The binder covered a surface of the twitching motility protein PilT, from Candidatus Thermoplasmatota, where helices and neighboring loops present a mix of nonpolar and charged side chains.

Target sequence: MSRMINHTSPIVGGLVKVVLDTNALLAPFSRGIWLEDELQRVLGGVEIYVPSSVLEELRRLSGGMPEARAALLLASRYRTVEVSGRGDEGVLEAASRLGAVLVTNDARLRAEARRRGIRVAFLRTMSRLEVEG

Starting nanobody (VHH) sequence: QVQLVESGGGSVQPGESLRLSCQASGRISSTFWSAWYRQAPGKQRELVARILMSDTIEYGDSAWGRFTISRDNTRNTVYLQMTSLNVEDTAVYYCNGPFGVLGGEEEVRPYWGRGTQVTVSS

Predicted structure:
């Protein structure tokens, strides 16, 4: 079977799973990035997950930060993944368990994700994502 | 529930100025940042300018030094003052931003205007 395959084939394939850290959920309100549009551009169709540790952090921030309250509302549209780790470890736990791309700009978290073989989506410019790994 | 309406577009000659306006209307419970984007034929949509809740302003590369974003929160209006226009500024200009909406359940979501055409030609 040596026929050429048309690269414009119907969009058939699994959705890419992504895990958001706290700052990724804040970005739509603090930096003006539209996460879903940018994720679509760099990864195609996605399933978006929020670790339980991230929701907990946003709830703590929401008492004094309007962006955190808005981020909680946004997060309510996404799937939650229960994690036992706190902070960065909870986010890495979620990404590893799901085989997901991690969305973060935190330099230390990006480096640790890379060491664990986790792909990362990060802001390369003021409002555009790029994927590494 | 929220509608963004741009105005002030039109045809001008190189070197001239235009002022765009974007008025938000509807059942608005909260506002955040506001931005102008543009899209020229055959090109991707690009940021022109954004004004954050802190009044910090971020400009896209094409707008630096020539365009100024401002807003009037009492009128829910965002402006883009464009000066020294050239043919490369020809595009549809869109306003955009997240709004909290009054209604049965509170939500915050992005809104885009329909756009206003700016044409610069000699």
């Amino acid at each position: 079977m040596s026929r050429m395959i048309n690269h414009t084939s119907p969009i058939v394939g699994g959705l890419v799973k992504v895990v958001l850290d706290t700052n990724a959920l804040l970005a739509p309100f603090s930096r003006g990035i539209w996460l879903e549009d940018e994720l679509q551009r760099v990864l195609g169709g996605v399933e978006i997950y929020v670790p339980s540790s991230v929701l907990e952090e946003l709830r703590r921030l929401s008492g004094g930060m309007p962006e955190a309250r808005a981020a909680l509302l946004l997060a309510s549209r996404y799937r939650t993944v229960e994690v036992s780790g706190r902070g960065d470890e909870g986010v890495l736990e979620a990404a590893s368990r799901l085989g997901a791309v991690l969305v973060t700009n935190d330099a230390r978290l990006r480096a640790e994700a890379r060491r664990r073989g986790i792909r990362v989506a990060f802001l390369r410019t003021m409002s555009r994502l790029e994927v590494e790994g | 529930q929220v509608q963004l309406v741009e105005s002030g577009g039109g045809s001008v000659q190189p070197g001239e100025s235009l002022r765009l306006s974007c008025q938000a209307s509807g059942r608005i419970s909260s506002t955040f940042w506001s931005a102008w984007y543009r899209q020229a034929p055959g090109k991707q949509r690009e940021l022109v300018a954004r004004i954050l809740m802190s009044d910090t302003i971020e400009y896209g590369d094409s707008a630096w030094g020539r365009f100024t974003i401002s807003r009037d929160n009492t009128r829910n209006t965002v402006y883009l003052q464009m000066t020294s226009l050239n043919v490369e500024d020809t595009a549809v200009y869109y306003c955009n931003g997240p709004f909290g909406v009054l209604g049965g359940e509170e939500e915050v979501r992005p809104y885009w205007g329909r756009g206003t055409q700016v044409t610069v030609s000699s």

Residues are numbered sequentially along each chain, not by an antibody scheme. All structures and outcomes here were computed, and none was measured in an experiment. Each mutant was made from, and compared with, the best design at that point, called the parent sequence.

## Mutant 1: Arg50Pro + Arg109Gly

Two binder arginines, in CDR2 and CDR3, were replaced. Neither had assignable contacts, because the starting nanobody could not be placed reliably on the target. The mutant ranked lower and was dropped. Its placement was also uncertain, leaving no structural explanation.

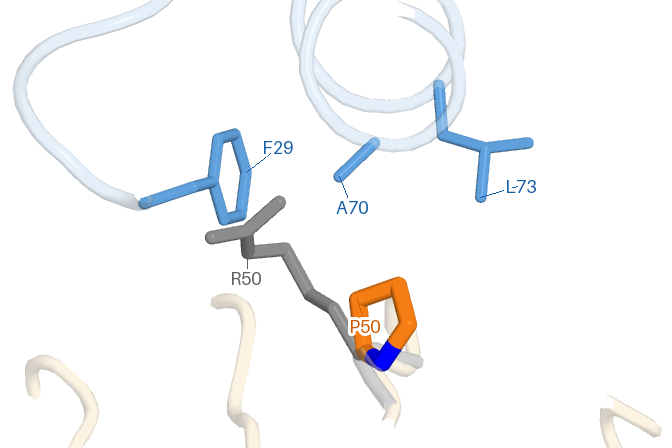
Arg50Pro (old side chain gray, new orange) with target Phe29, Ala70 and Leu73 (blue), the parent overlaid on the mutant's pose. Throughout, dashed lines are the polar contacts of just the one model drawn; some don't hold up in repeat predictions, and the text doesn't count them.

## Mutant 2: Pro98Leu

CDR3 Pro98, likewise without defined contacts, became leucine. The calculation strongly favored this change, and it entered the parent sequence. The binder now had a defined pose, with Leu98 against target Pro28, Phe29 and Trp34. Leucine probably reached this nonpolar cluster better, although removing proline may also have freed the loop.

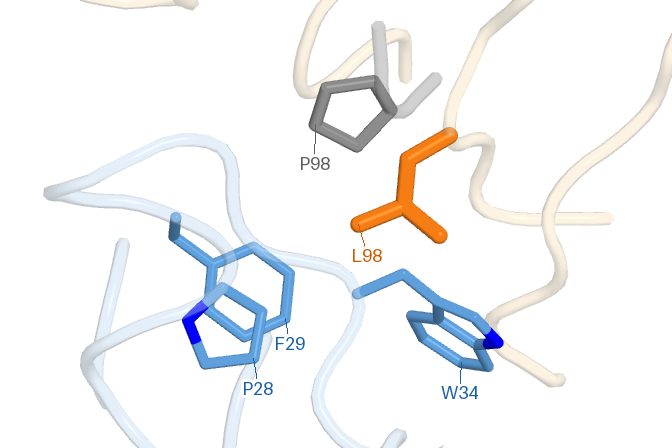
Pro98Leu with target Pro28, Phe29 and Trp34.

## Mutant 3: Arg50Asp + Leu52Asp

In CDR2, Arg50 had hydrogen-bonded to the backbone of target Gly32, and Leu52 had rested against target Arg31. The double aspartate ranked far worse and was discarded. Asp50 still touched Gly32 without the bond, while Asp52 only grazed target Phe29 and Ser30. New contacts from binder Trp33 and Tyr37 did not compensate. Short, negative side chains likely made poor partners for exposed backbone carbonyls.

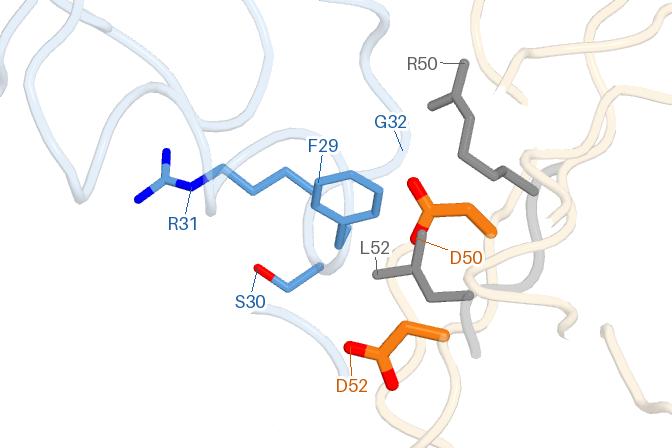
Arg50Asp + Leu52Asp with target Phe29, Ser30, Arg31 and Gly32.

## Mutant 4: Pro110Val

CDR3 Pro110, which lay against target Trp34, became valine. This was computed to be unfavorable, so proline stayed. Val110 kept the contact, and binder Val108 even gained one with target Ala70. The contacts did not explain the result; proline's rigidity may have mattered.

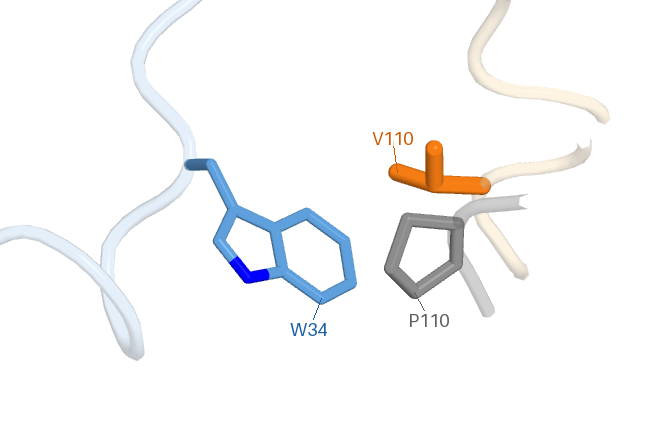
Pro110Val with target Trp34.

## Mutant 5: Phe32Trp + Glu58Asp

CDR1 Phe32 had touched target Phe29 and Ala70, while CDR2 Glu58 had only brushed target Arg31 and Ser127. The mutant ranked higher, and both changes were kept. Trp32 held the earlier contacts and extended to target Pro66 and Glu67, and Asp58 settled against target Met126. The larger ring plausibly covered more of the helical surface, but either change could have supplied the gain.

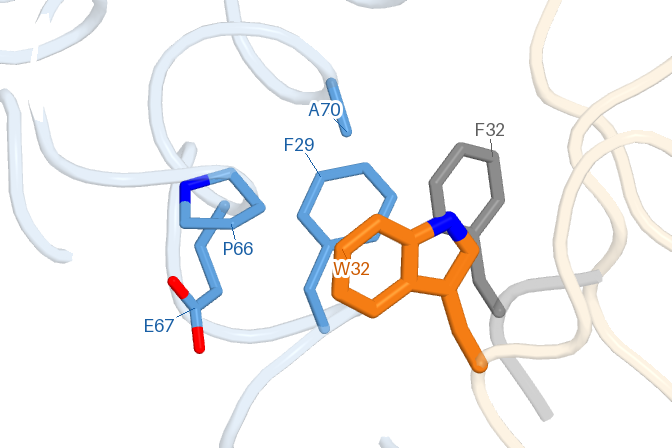
Phe32Trp with target Phe29, Pro66, Glu67 and Ala70.

## Mutant 6: Trp32Phe + Glu106Pro

Binder Trp32, spanning target Phe29, Pro66, Glu67 and Ala70, reverted to phenylalanine, and CDR3 Glu106, beside target Leu73, became proline. The pair was predicted to be deleterious and was set aside. Phe32 lost Pro66 and Glu67, whereas Pro106 still met Leu73. This fitted a preference for the larger ring, though proline could also have strained CDR3.

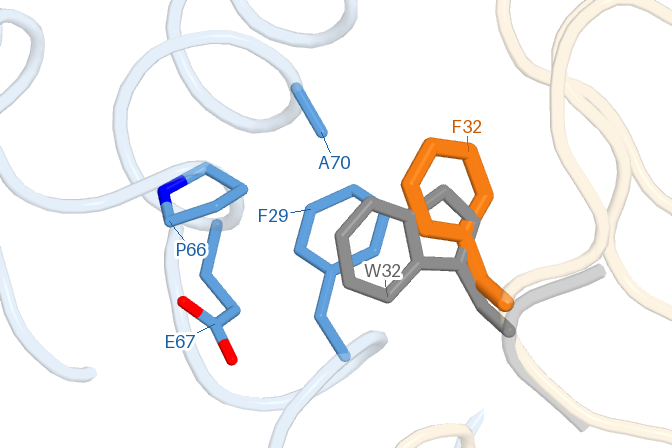
Trp32Phe with target Phe29, Pro66, Glu67 and Ala70.

## Mutant 7: Arg50Leu

Binder Arg50, hydrogen-bonded to the backbone of target Gly32, was changed alone. Leucine was strongly disfavored by the calculation, and arginine remained. The mutant could no longer be placed with confidence. This stretch of target backbone probably suited a long, polar side chain much better than a purely nonpolar one.

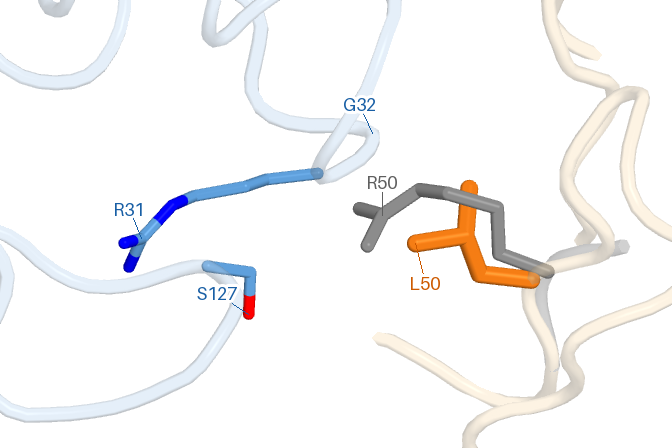
Arg50Leu overlaid on the parent's pose, with target Arg31, Gly32 and Ser127.

## Mutant 8: Leu52Ala + Asp58Tyr + Val108Ala

Binder Leu52 had skimmed target Ser30 through Gly32, Asp58 had met target Met126, and Val108 had lain against target Phe29 and Leu73. The mutant ranked far lower and was not retained. No reliable pose emerged. The alanines may have removed useful nonpolar surface, or tyrosine may have crowded its site, but the effects could not be separated.

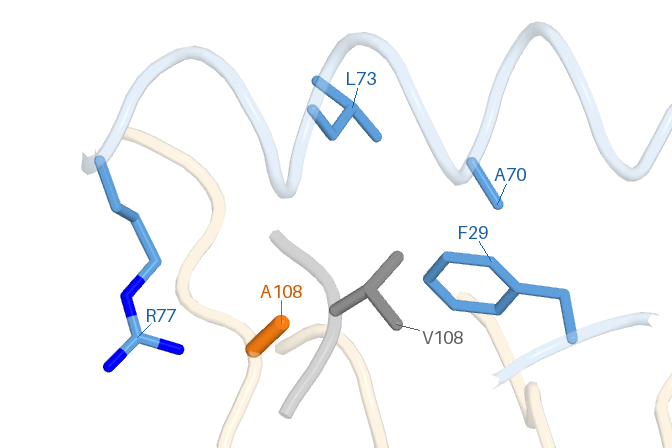
Val108Ala with target Phe29, Ala70, Leu73 and Arg77.

## Mutant 9: Glu106Trp

Tryptophan replaced binder Glu106, a neighbor of target Leu73. The change was computed to be unfavorable and was left out. Trp106 found no stable partner, and although binder Val108 gained target Leu74, binder Leu98 lost target Pro28. The bulky ring apparently shifted CDR3 without adding packing of its own.

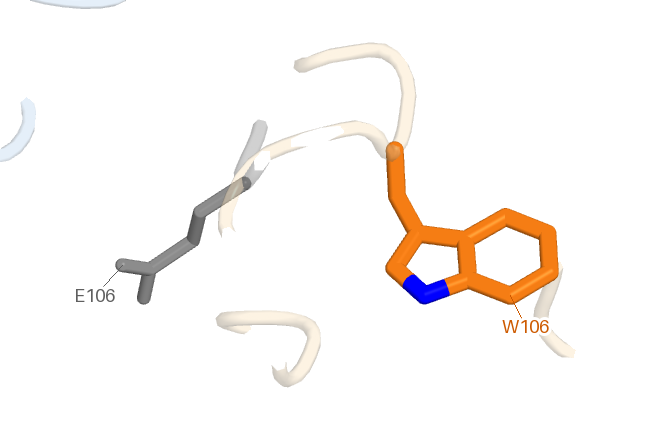
Glu106Trp, with the parent overlaid on the mutant's pose.

## Mutant 10: Arg50Gln + Val108Phe

Binder Arg50 had bonded to target Gly32, and binder Val108 had touched target Phe29 and Leu73. Together the changes were predicted to be neutral, and the parent sequence stood. Gln50 made only glancing contacts, Phe108 added target Ala70, and binder Glu106 lost Leu73. Extra aromatic packing may have offset the lost hydrogen bond, or the long, polar glutamine may have been a tolerable substitute.

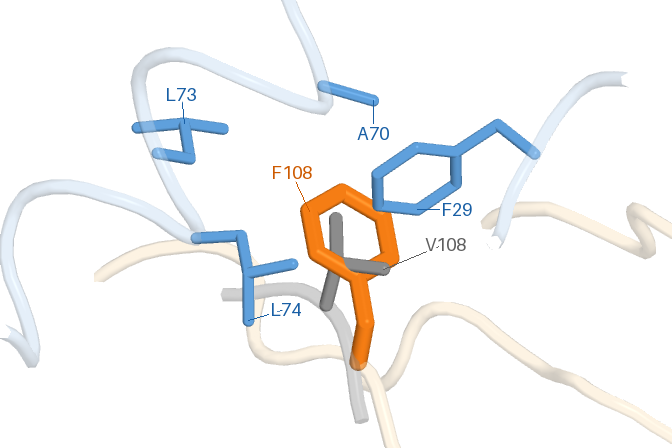
Val108Phe with target Phe29, Ala70, Leu73 and Leu74.

## Mutant 11: Trp33Phe + Arg50Ser + Arg109Lys

Binder Trp33 and Arg50 had hydrogen-bonded to the target backbone at Pro28 and Gly32, respectively, while binder Arg109 had scarcely reached target Trp34 and Arg77. This mutant ranked much worse and was abandoned. It adopted a different pose, with Phe33 on target Pro66 and Ala70, Ser50 just reaching Pro66, and Lys109 on Trp34. Losing both backbone bonds may have released the original orientation.

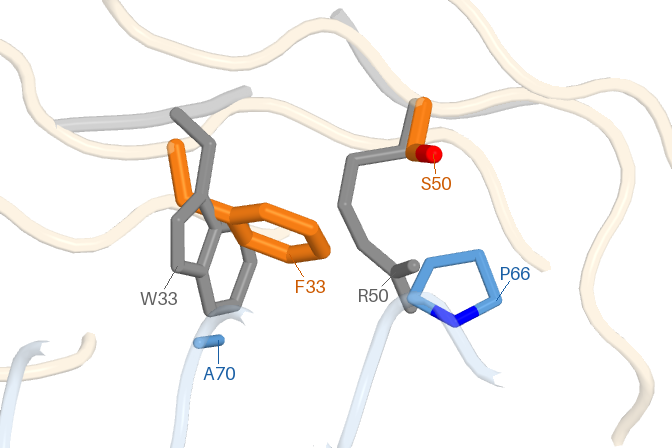
Trp33Phe + Arg50Ser with target Pro66 and Ala70, the parent overlaid on the mutant's pose.

## Mutant 12: Glu106His + Val108Pro

Both original CDR3 residues had contacted target Leu73, and Val108 had also met target Phe29. The calculation disfavored the pair, and neither was kept. Pro108 retained only Phe29, His106 hardly reached Leu73, and binder Glu107 gained target Arg77. Poorer coverage of Leu73 was a plausible cause.

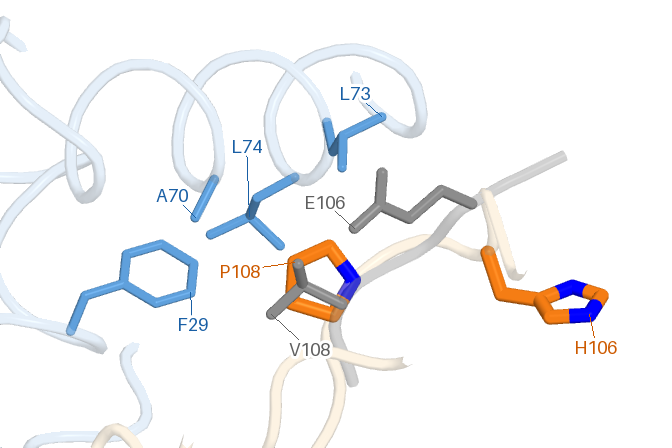
Glu106His + Val108Pro with target Phe29, Ala70, Leu73 and Leu74.

## Mutant 13: Trp33Phe + Gly103Val + Val108Ile

Binder Trp33 had bonded to the backbone of target Pro28 and touched target Gly32. In CDR3, Gly103 had no steady partner, and Val108 had met target Phe29 and Leu73. The combination was predicted to be beneficial and became the parent sequence.

Phe33 kept Gly32 but lost the bond, Val103 remained without a lasting contact, and Ile108 kept valine's partners. Binder Arg50 gained hydrogen bonds to the backbone of target Arg31 and Met126, and framework Gln44 bonded to target Arg128. A smaller ring and a larger aliphatic group may have let the binder seat better, though no single change could be credited.

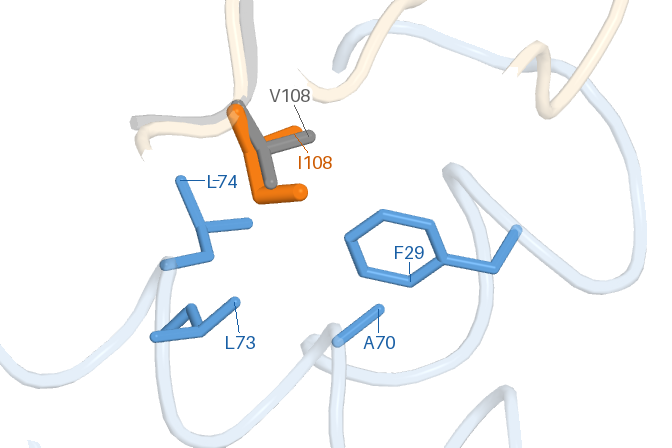
Val108Ile with target Phe29, Ala70, Leu73 and Leu74, the parent overlaid on the mutant's pose.

## Mutant 14: Ile108Glu

Binder Ile108, lying against target Phe29 and Leu73, became glutamate. The mutant ranked far lower, so isoleucine stayed. Glu108 kept Phe29 and bonded through its backbone to target Arg77, which also gained binder Glu107 as a neighbor and no longer lay near the like-charged binder Arg109. However, both Glu108 and binder Glu106 lost Leu73. Placing a charge on this nonpolar patch probably cost more than those adjustments returned.

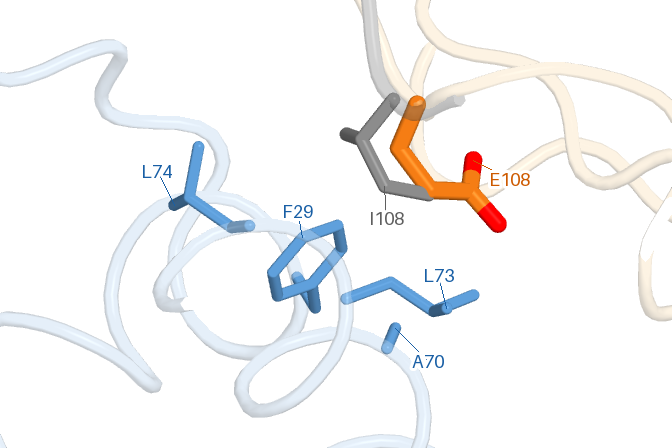
Ile108Glu with target Phe29, Ala70, Leu73 and Leu74.

## Mutant 15: Phe33Gln + Arg50Tyr + Asp58Tyr

Binder Arg50 had bonded to the backbone of target Arg31, Gly32 and Met126, with binder Phe33 against Gly32 and binder Asp58 against Met126. These changes were computed to be highly unfavorable and were not adopted. Tyr50 touched Arg31 and Gly32 without hydrogen bonds, Tyr58 kept Met126, and Gln33 bonded to the backbone of target Pro28. Binder Arg45 gained a salt bridge to target Asp37 and a backbone bond to target Arg128. Losing the Arg50 network, or accommodating two bulky rings, may have outweighed these additions.

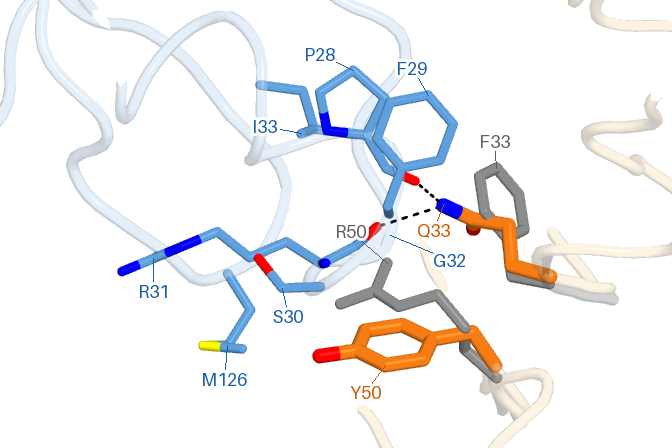
Phe33Gln + Arg50Tyr with target Pro28 through Ile33 and Met126.

## Mutant 16: Trp32Arg + Phe33Ser + Leu52Met

Binder Trp32 had covered target Phe29, Pro66, Glu67 and Ala70, while binder Phe33 and Leu52 had met target Gly32 and Arg31, respectively. The calculation strongly disfavored the mutant, leaving the parent sequence unchanged. Its position on the target was uncertain. Removing both CDR1 rings plausibly stripped away important packing, though methionine's effect was not isolated.

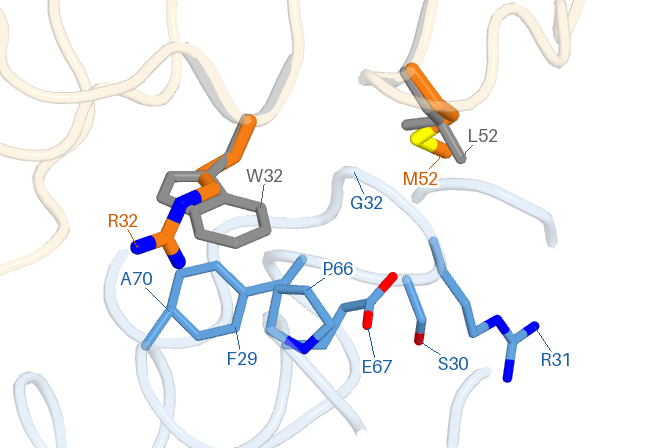
Trp32Arg + Leu52Met overlaid on the parent's pose, with target Phe29 through Gly32, Pro66, Glu67 and Ala70.

## The resulting design

Mutant 13 was the best overall, ranking far better than the start, with a confidently predicted interface. It carried Phe32Trp + Trp33Phe + Glu58Asp + Pro98Leu + Gly103Val + Val108Ile.

Final sequence: QVQLVESGGGSVQPGESLRLSCQASGRISSTWFSAWYRQAPGKQRELVARILMSDTIDYGDSAWGRFTISRDNTRNTVYLQMTSLNVEDTAVYYCNGLFGVLVGEEEIRPYWGRGTQVTVSS

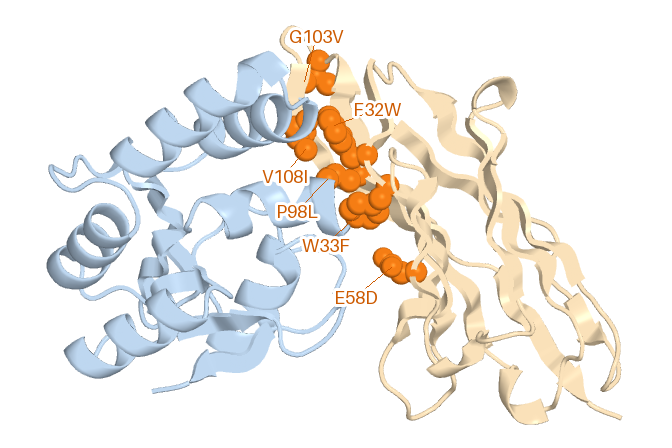
The final complex, with the target pale blue, the binder pale orange and side chains that differ from the start as orange spheres.

The predictions favored a binder that surrounded target Phe29 with nonpolar side chains. Binder Leu98, on target Pro28, Phe29 and Trp34, gave the only gain traced to a single change. The best design added a broad aromatic ring at binder position 32, reaching target Pro66 and Ala70, and a hydrophobic residue at 108, bridging target Phe29 and Leu73. Along the target backbone at Arg31, Gly32 and Met126, the predictions favored a long hydrogen-bond donor, binder Arg50, flanked by Phe33, Leu52 and Asp58.

The clearest binder changes to avoid were leucine at 50 and a negative charge at 108, followed by tryptophan at 106 and valine in place of Pro110. Acidic residues at 50 and 52, tyrosine at 58 and loss of the CDR1 rings were also disfavored, though they were tried only in combinations.